A minibinder for a bacterial tetratricopeptide repeat protein

Our starting design is a 64-residue minibinder that lays two helices against a largely helical patch of its target, a bacterial Tetratrico peptide repeat group 5 domain-containing protein. All structures and outcomes here are model predictions, so experiments might show something different.

Target: MRLAEEFPDDASIHYQCAWSFDILGEEAKAVPFYEKAIKFGLPPQDLEGALLGLGSTYRTLGEYKKSKSTFLKGIELFPDNKAIQTFYSMTLYNLNEHSKAMELLLKCLIDTTKDPELSSYKKAIEFYSDKLDEIWK

Starting design: SEEEDERQIFRIEVYIMILEDMLEAGATREEVIAEAEEFLKKFKERVGNPKAERVAREFIESLR

Folding the sequences together gives this model.
């Protein structure tokens, strides 16, 4: 008997339940398990995954404001996680914050690319990332 | 890695507890097998871990 004897931590069990429902495409069932796991307190590695998972799950359900709040918490706690930033940009799109979504995604692109041609345009992409609506005479 | 295998095995063991709760709640062995096979298919597609998959398959076979 491996699991029940070794892992009495309710937060970790709730997180794995949430993940199981999420991969089965049962997003509405996953939400309360994610929420309880986060409330009970997860170690940082699991908390990072749970915030990403819950934010993405809320977005899939059309709960865009809850998705935004969840991803913002994830960015605050894990500012270097580019996956959280990328999924956050998709939620910003759903909220009609298109310019902010593009700015963030372009910055994620240049921060993560290993393509030499894209890397050669890093400064240009960054310069334009928050100026997409500007018109030059 | 050995840590990654242990993490994925733990994930499967938690899922097995969910399946065992289904049995105790009155689900048939056939219903539980069908659920476990769908989960394993998706686990293979998204994660894939031979040791964790073996744990899941052994549980499924124990129900047959």
């Amino acid at each position: 008997m491996r699991l029940a004897e070794e892992f009495p931590d309710d937060a970790s069990i709730h997180y794995q339940c949430a993940w199981s429902f999420d991969i089965l495409g049962e997003e509405a069932k996953a939400v309360p398990f994610y929420e309880k796991a986060i409330k009970f307190g997860l170690p940082p590695q699991d908390l990072e995954g749970a915030l990403l998972g819950l934010g993405s799950t809320y977005r899939t359900l059309g709960e865009y404001k809850k998705s935004k709040s969840t991803f913002l918490k994830g960015i605050e706690l894990f500012p270097d996680n580019k996956a959280i930033q990328t999924f956050y940009s998709m939620t910003l799109y759903n909220l009609n914050e298109h310019s902010k979504a593009m700015e963030l995604l372009l910055k994620c692109l240049i921060d993560t690319t290993k393509d030499p041609e894209l890397s050669s345009y890093k400064k240009a992409i960054e310069f334009y990332s928050d100026k997409l609506d500007e018109i030059w005479k | 890695s050995e840590e990654e295998d242990e993490r994925q095995i733990f994930r499967i063991e938690v899922y097995i507890m969910i399946l065992e709760d289904m049995l105790e709640a009155g689900a048939t062995r056939e219903e539980v097998i069908a659920e476990a096979e769908e989960f394993l298919k998706k686990f293979k597609e998204r994660v894939g871990n031979p040791k964790a998959e073996r744990v899941a398959r052994e549980f499924i076979e124990s129900l047959r």

On the binder's first helix, R11 hydrogen-bonds to target Q16 and lies against target W19. Binder F10 and V14 also meet that glutamine, while M17 and I18 touch target L3 and C17, respectively. On the second helix, F39 spans target W19, S20, I23 and L24, with K42 and R46 against target I23, and F43 and V47 against target W19. Each mutant is built on and compared with the best design so far, called the reference.

Is binding impaired by M17→R with F39→Y?

Result: Not at all; it is predicted to be enhanced, and both replacements enter the reference. R17 keeps methionine's contact with target L3 and adds a salt bridge to target E6. Y39 still covers target W19, S20 and I23, though no longer L24. Binder R7 gains contact with target Q45 and a salt bridge to D46, while binder I18 leaves target C17. The new charge pairs may help, but neither replacement can be credited alone.

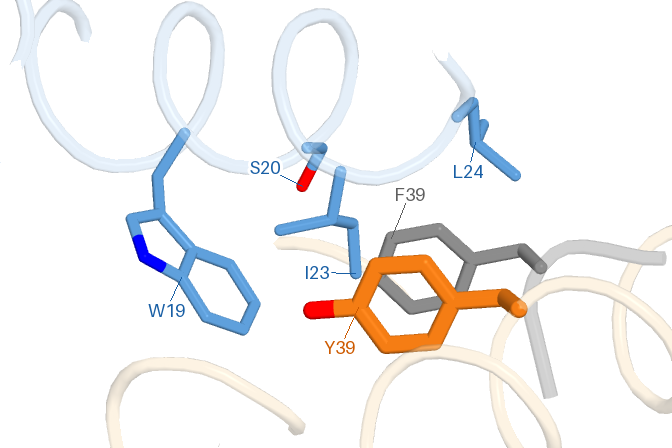
Binder F39→Y beside target W19, S20, I23 and L24, with the old side chain gray, the new one orange and target residues blue. Throughout, dashed lines are the polar contacts of just the one model drawn; a bond that most other predictions lack is treated as absent in the text.

What is your verdict on E24→A: a help, a hindrance, or neither?

Result: Neither, by prediction, so the reference stays. Alanine gives up a salt bridge from the first helix to target R2, suggesting that this pair contributes little.

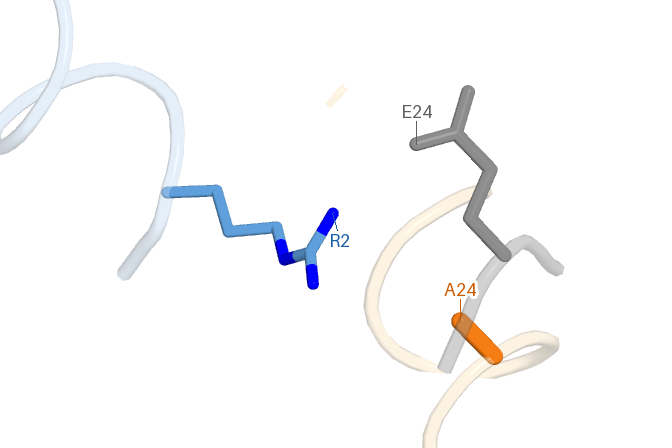
Binder E24→A beside target R2.

Does R11→K with Y39→M make this a better binder?

Result: No, a far worse one, as modelled. Arginine's hydrogen-bonding group at target Q16 and tyrosine's ring against target W19, S20 and I23 are removed together. No reliable bound arrangement emerges, so we cannot inspect new contacts or divide the blame.

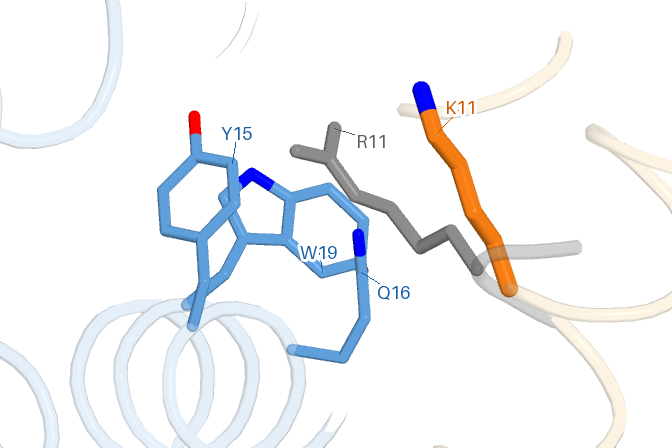
Binder R11→K beside target Y15, Q16 and W19.

Is binding impaired by R7→T with R11→V?

Result: Yes, predicted binding is severely impaired. The arginines reach target Q45 and D46, and Q16 and W19, respectively. Short, uncharged side chains probably cannot reproduce those interactions, though the mutant's placement is too uncertain to tell.

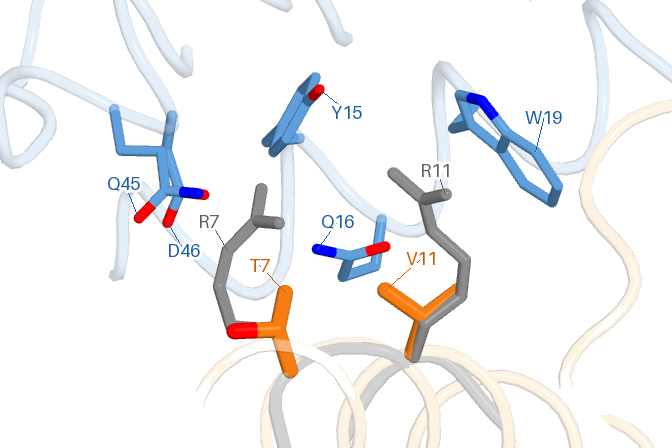
Binder R7→T and R11→V, laid onto the earlier design's pose, with target Y15, Q16, W19, Q45 and D46.

Would you call E35→R a help, a hindrance, or neither?

Result: A predicted help, and it joins the reference. On the second helix, glutamate only grazes target L24, whereas arginine forms a salt bridge with target E26. Offering a positive charge to this acidic loop residue plausibly explains the gain. Binder Y39 also acquires a hydrogen bond to target S20.

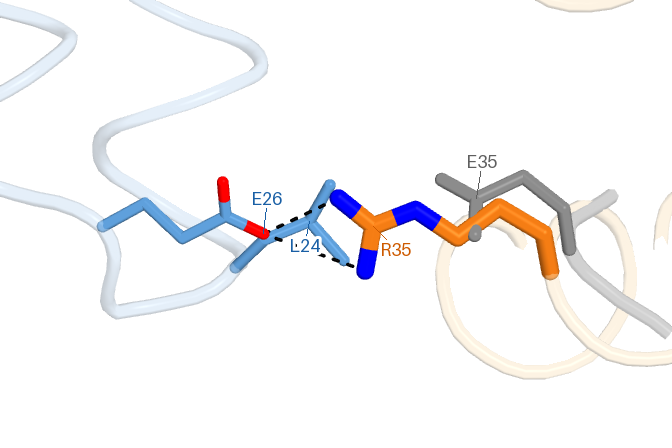
Binder E35→R beside target L24 and E26.

Does E38→I with K42→V make a better binder?

Result: No, a much worse one in the prediction, with no dependable pose. Binder E38 and K42 rest against target L24 and I23, respectively. Isoleucine and valine might seem suited to such greasy partners, but they branch near the backbone, which may cost reach or helix stability.

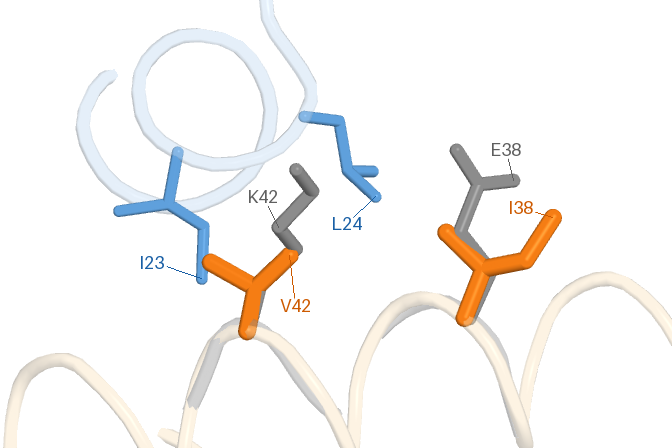
Binder E38→I and K42→V, laid onto the earlier design's pose, with target I23 and L24.

Is binding impaired by R11→V alone?

Result: Yes, computed binding is impaired. Valine cannot make arginine's hydrogen bond to target Q16, and the binder shifts, setting V11 against target W19, S20, I23 and L24. Binder F10 trades target S12 for L3 and C17, and binder V14 trades target L3 and Q16 for S20. The new packing apparently fails to replace a polar anchor.

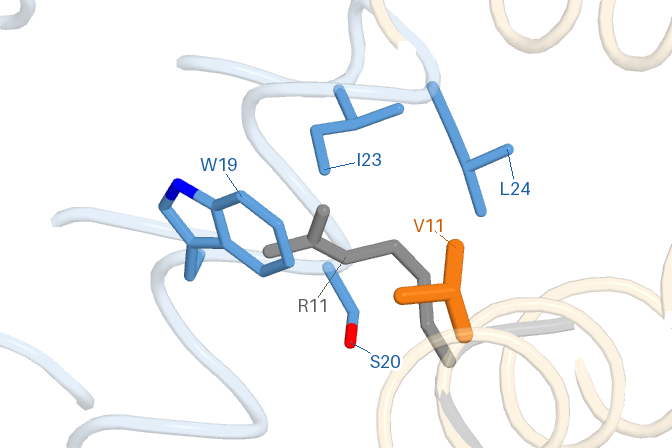
Binder R11→V, with the old binder laid onto the new pose, beside target W19, S20, I23 and L24.

Is R7→H a help, a hindrance, or neither?

Result: Neither, really, as predicted, and R7 stays. Histidine loses the contact with target Q45 and the salt bridge to D46 and finds no lasting partner, so that bridge looks dispensable.

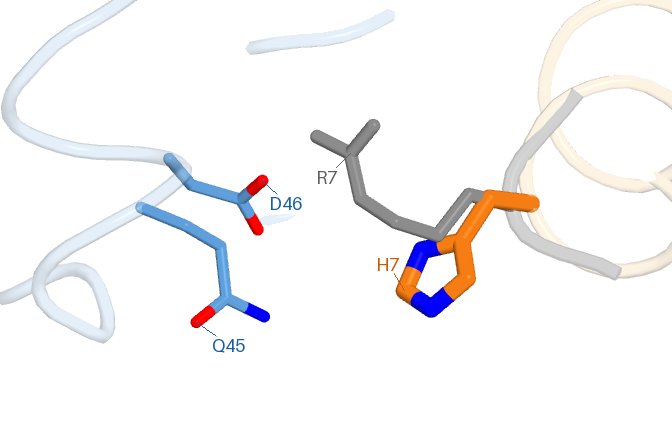
Binder R7→H beside target Q45 and D46.

Does R7→T with F43→L improve the binder?

Result: No, it is predicted to be far worse. T7 lets go of target Q45 and D46, and L43 only brushes target W19, where phenylalanine sits against the ring. Since histidine at position 7 loses the same contacts harmlessly, suspicion falls on F43→L, although no mutant isolates it.

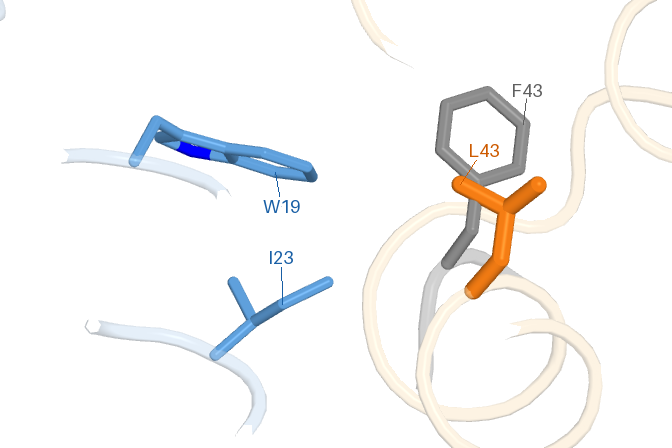
Binder F43→L beside target W19 and I23.

Is binding impaired by E38→F?

Result: No, it is preserved in the model, and the reference keeps E38. Both side chains lean on target L24, and a hydrophobic ring brings no evident advantage.

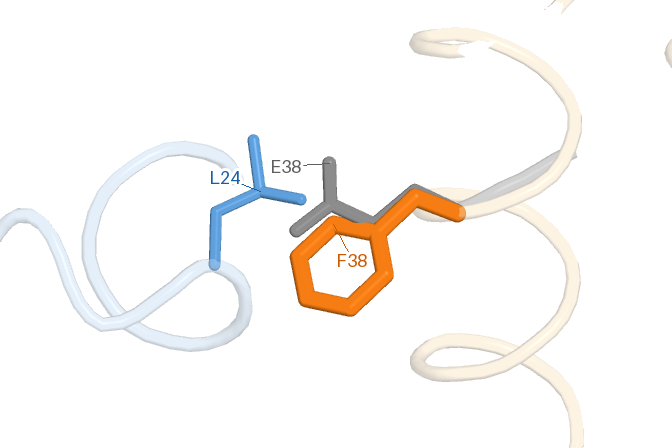
Binder E38→F beside target L24.

How would you judge F10→Y with R46→I: help, hindrance, or neither?

Result: Neither, by computation, so the reference stands. F10 touches target S12 and Q16; tyrosine hydrogen-bonds to the former and still touches the latter. I46 keeps arginine's contact with target I23. Binder Y39 loses its hydrogen bond to target S20, so gains and losses may cancel.

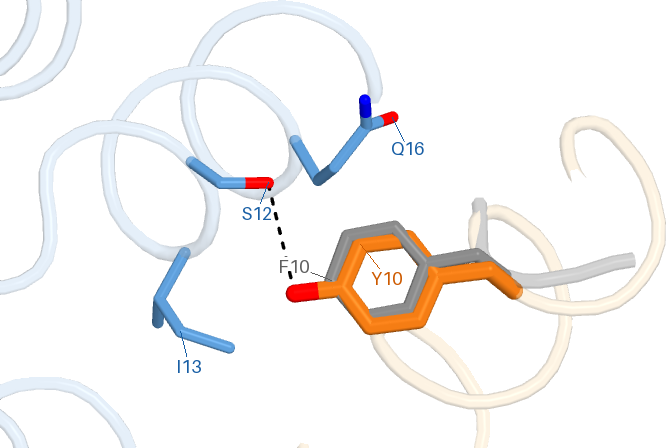
Binder F10→Y beside target S12, I13 and Q16.

Does K42→H make this a better binder?

Result: No, a worse one, as modelled. Histidine keeps lysine's contact with target I23 and adds L24, but the hydrogen bond from binder Y39 to target S20 disappears. The previous mutant loses that bond without penalty, so the contacts do not fully explain this decline.

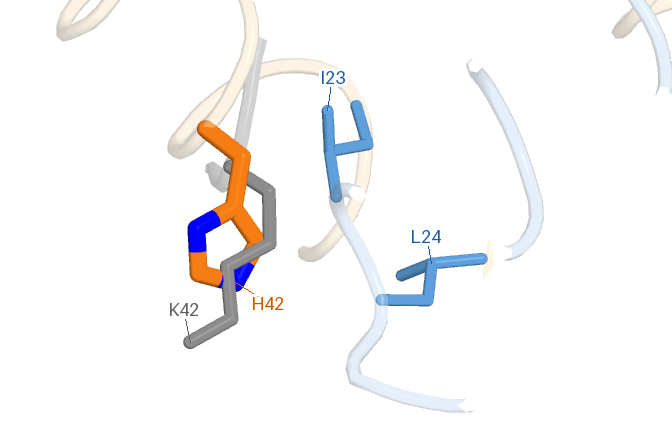
Binder K42→H beside target I23 and L24.

Is binding impaired by M22→D?

Result: Not at all; predicted binding is enhanced, and D22 is carried forward. Neither side chain at this first-helix position has a steady target partner, and binder R35 even loses its salt bridge to target E26. The contacts leave this gain unexplained.

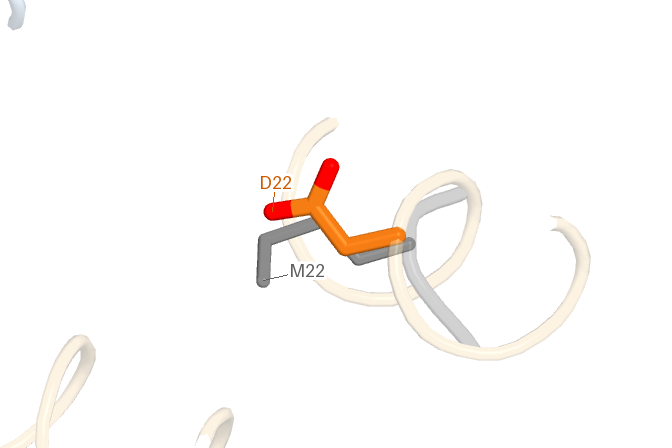
Binder M22→D, with no target residue close enough to draw.

Is R11→E with V14→L a help, a hindrance, or neither?

Result: A major predicted hindrance, leaving no trustworthy pose. Glutamate reverses the charge beside target Q16 and W19, while leucine adds bulk where valine fits against target L3 and Q16. Either could disrupt the fit.

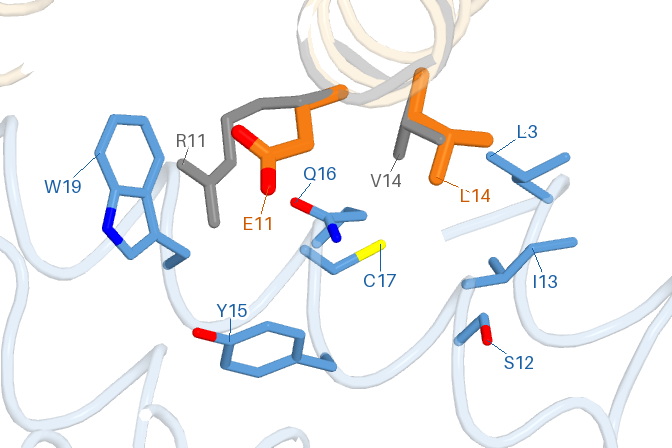
Binder R11→E and V14→L, laid onto the earlier design's pose, with target residues including L3, Q16, C17 and W19.

Does Y15→V improve the binder?

Result: No, it is expected to bind less well. Valine still touches target S20 and L24, as tyrosine does, but other contacts rearrange. Binder V14, D21 and R35 gain interactions with target C17, R2 and E26, while binder F10, R11 and E38 lose packing against target S12, Q16 and L24. Perhaps a ring here seats the helix better.

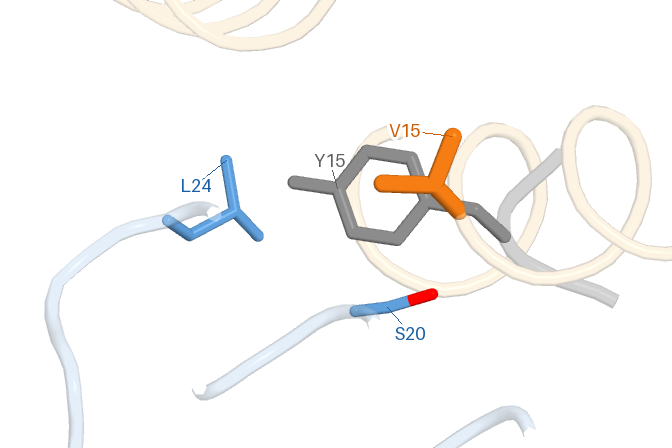
Binder Y15→V beside target S20 and L24.

Is binding impaired by R11→A?

Result: Yes, greatly, in the prediction, and the binder cannot be placed with confidence. Alanine lacks both the group that hydrogen-bonds to target Q16 and the long chain lying against target W19. This lone replacement is our clearest evidence that R11 anchors the interface.

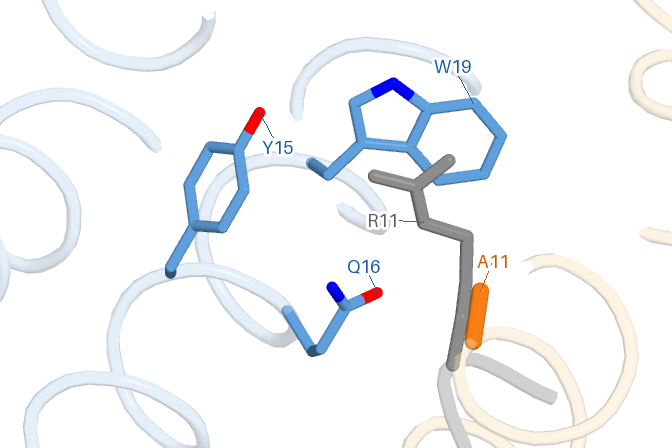
Binder R11→A beside target Y15, Q16 and W19.

What is your verdict on R17→Q with Y39→T: help, hindrance, or neither?

Result: A large hindrance, as computed, with no convincing bound structure. Glutamine lacks the charge for a salt bridge to target E6, and threonine is probably too small to span target W19, S20, I23 and L24 as tyrosine does. Their effects cannot be separated.

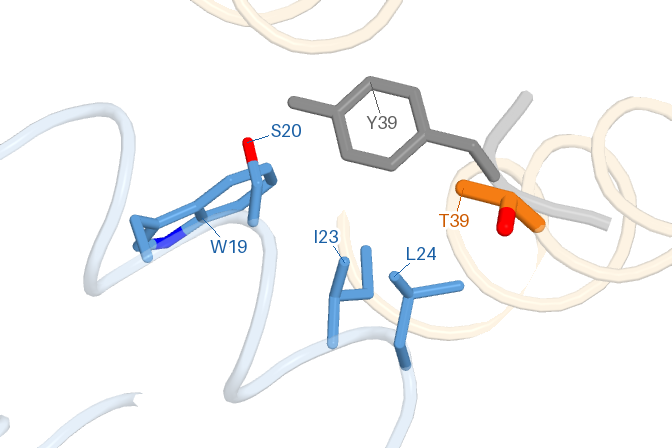
Binder Y39→T beside target W19, S20, I23 and L24.

Does R7→Y with Y15→F make this a better binder?

Result: Yes, by prediction it does, and both are kept. In the reference, R7 now hydrogen-bonds to target Q45; Y7 instead bonds to target Q16 and D46 and rests against the latter. F15 keeps a ring on target S20 and L24. Binder V14 and R35 gain packing against target C17 and L24, and binder D21 hydrogen-bonds to the backbone of target R2, while binder Y39 loses its bond to target S20. Y7's new bonds are a plausible cause, but neither replacement is tested alone.

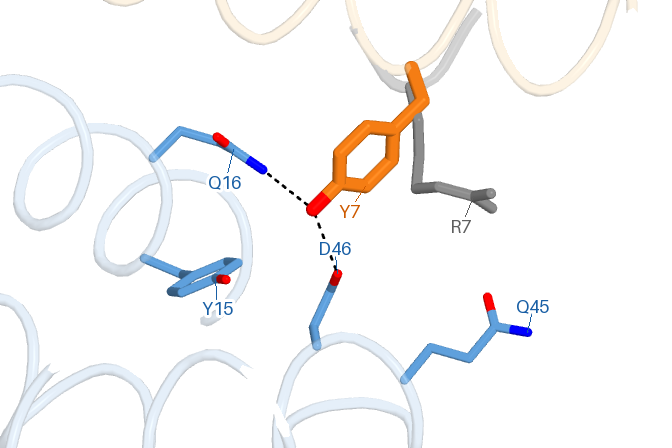
Binder R7→Y beside target Y15, Q16, Q45 and D46.

This mutant is the best overall, with a confidently modelled interface and far better predicted binding than the start. It carries R7→Y, Y15→F, M17→R, M22→D, E35→R and F39→Y.

Final design: SEEEDEYQIFRIEVFIRILEDDLEAGATREEVIARAEEYLKKFKERVGNPKAERVAREFIESLR

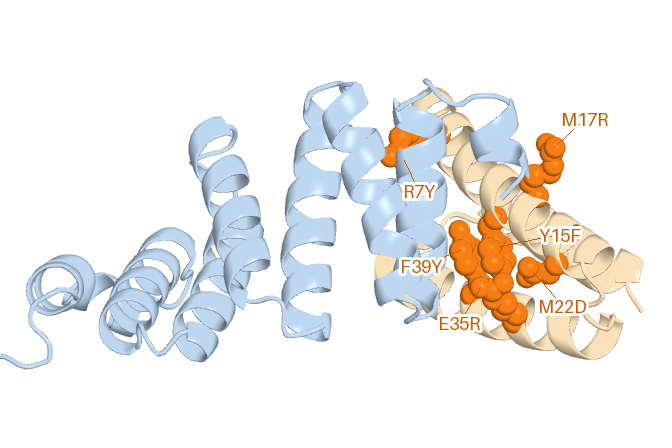
The whole final complex, with the target pale blue, the binder pale orange and side chains that differ from the start as orange spheres.

What, then, does this target want? On the binder's first helix, the predictions favor arginine at 11 against target Q16 and W19, and an aromatic ring at 15 over target S20 and L24. With less direct evidence, they favor tyrosine at 7, linking target Q16 and D46, and second-helix rings at 39 and 43 against target W19. Arginines at binder 17 and 35 suit target E6 and E26, and aspartate at 22 is favored without a steady contact.

Binder positions 24 and 38 tolerate alanine and phenylalanine, respectively. The predictions argue against replacing R11, shrinking the ring at 15 or putting histidine at 42 and, from paired replacements only, against removing the rings at 39 or 43 or combining isoleucine at 38 with valine at 42.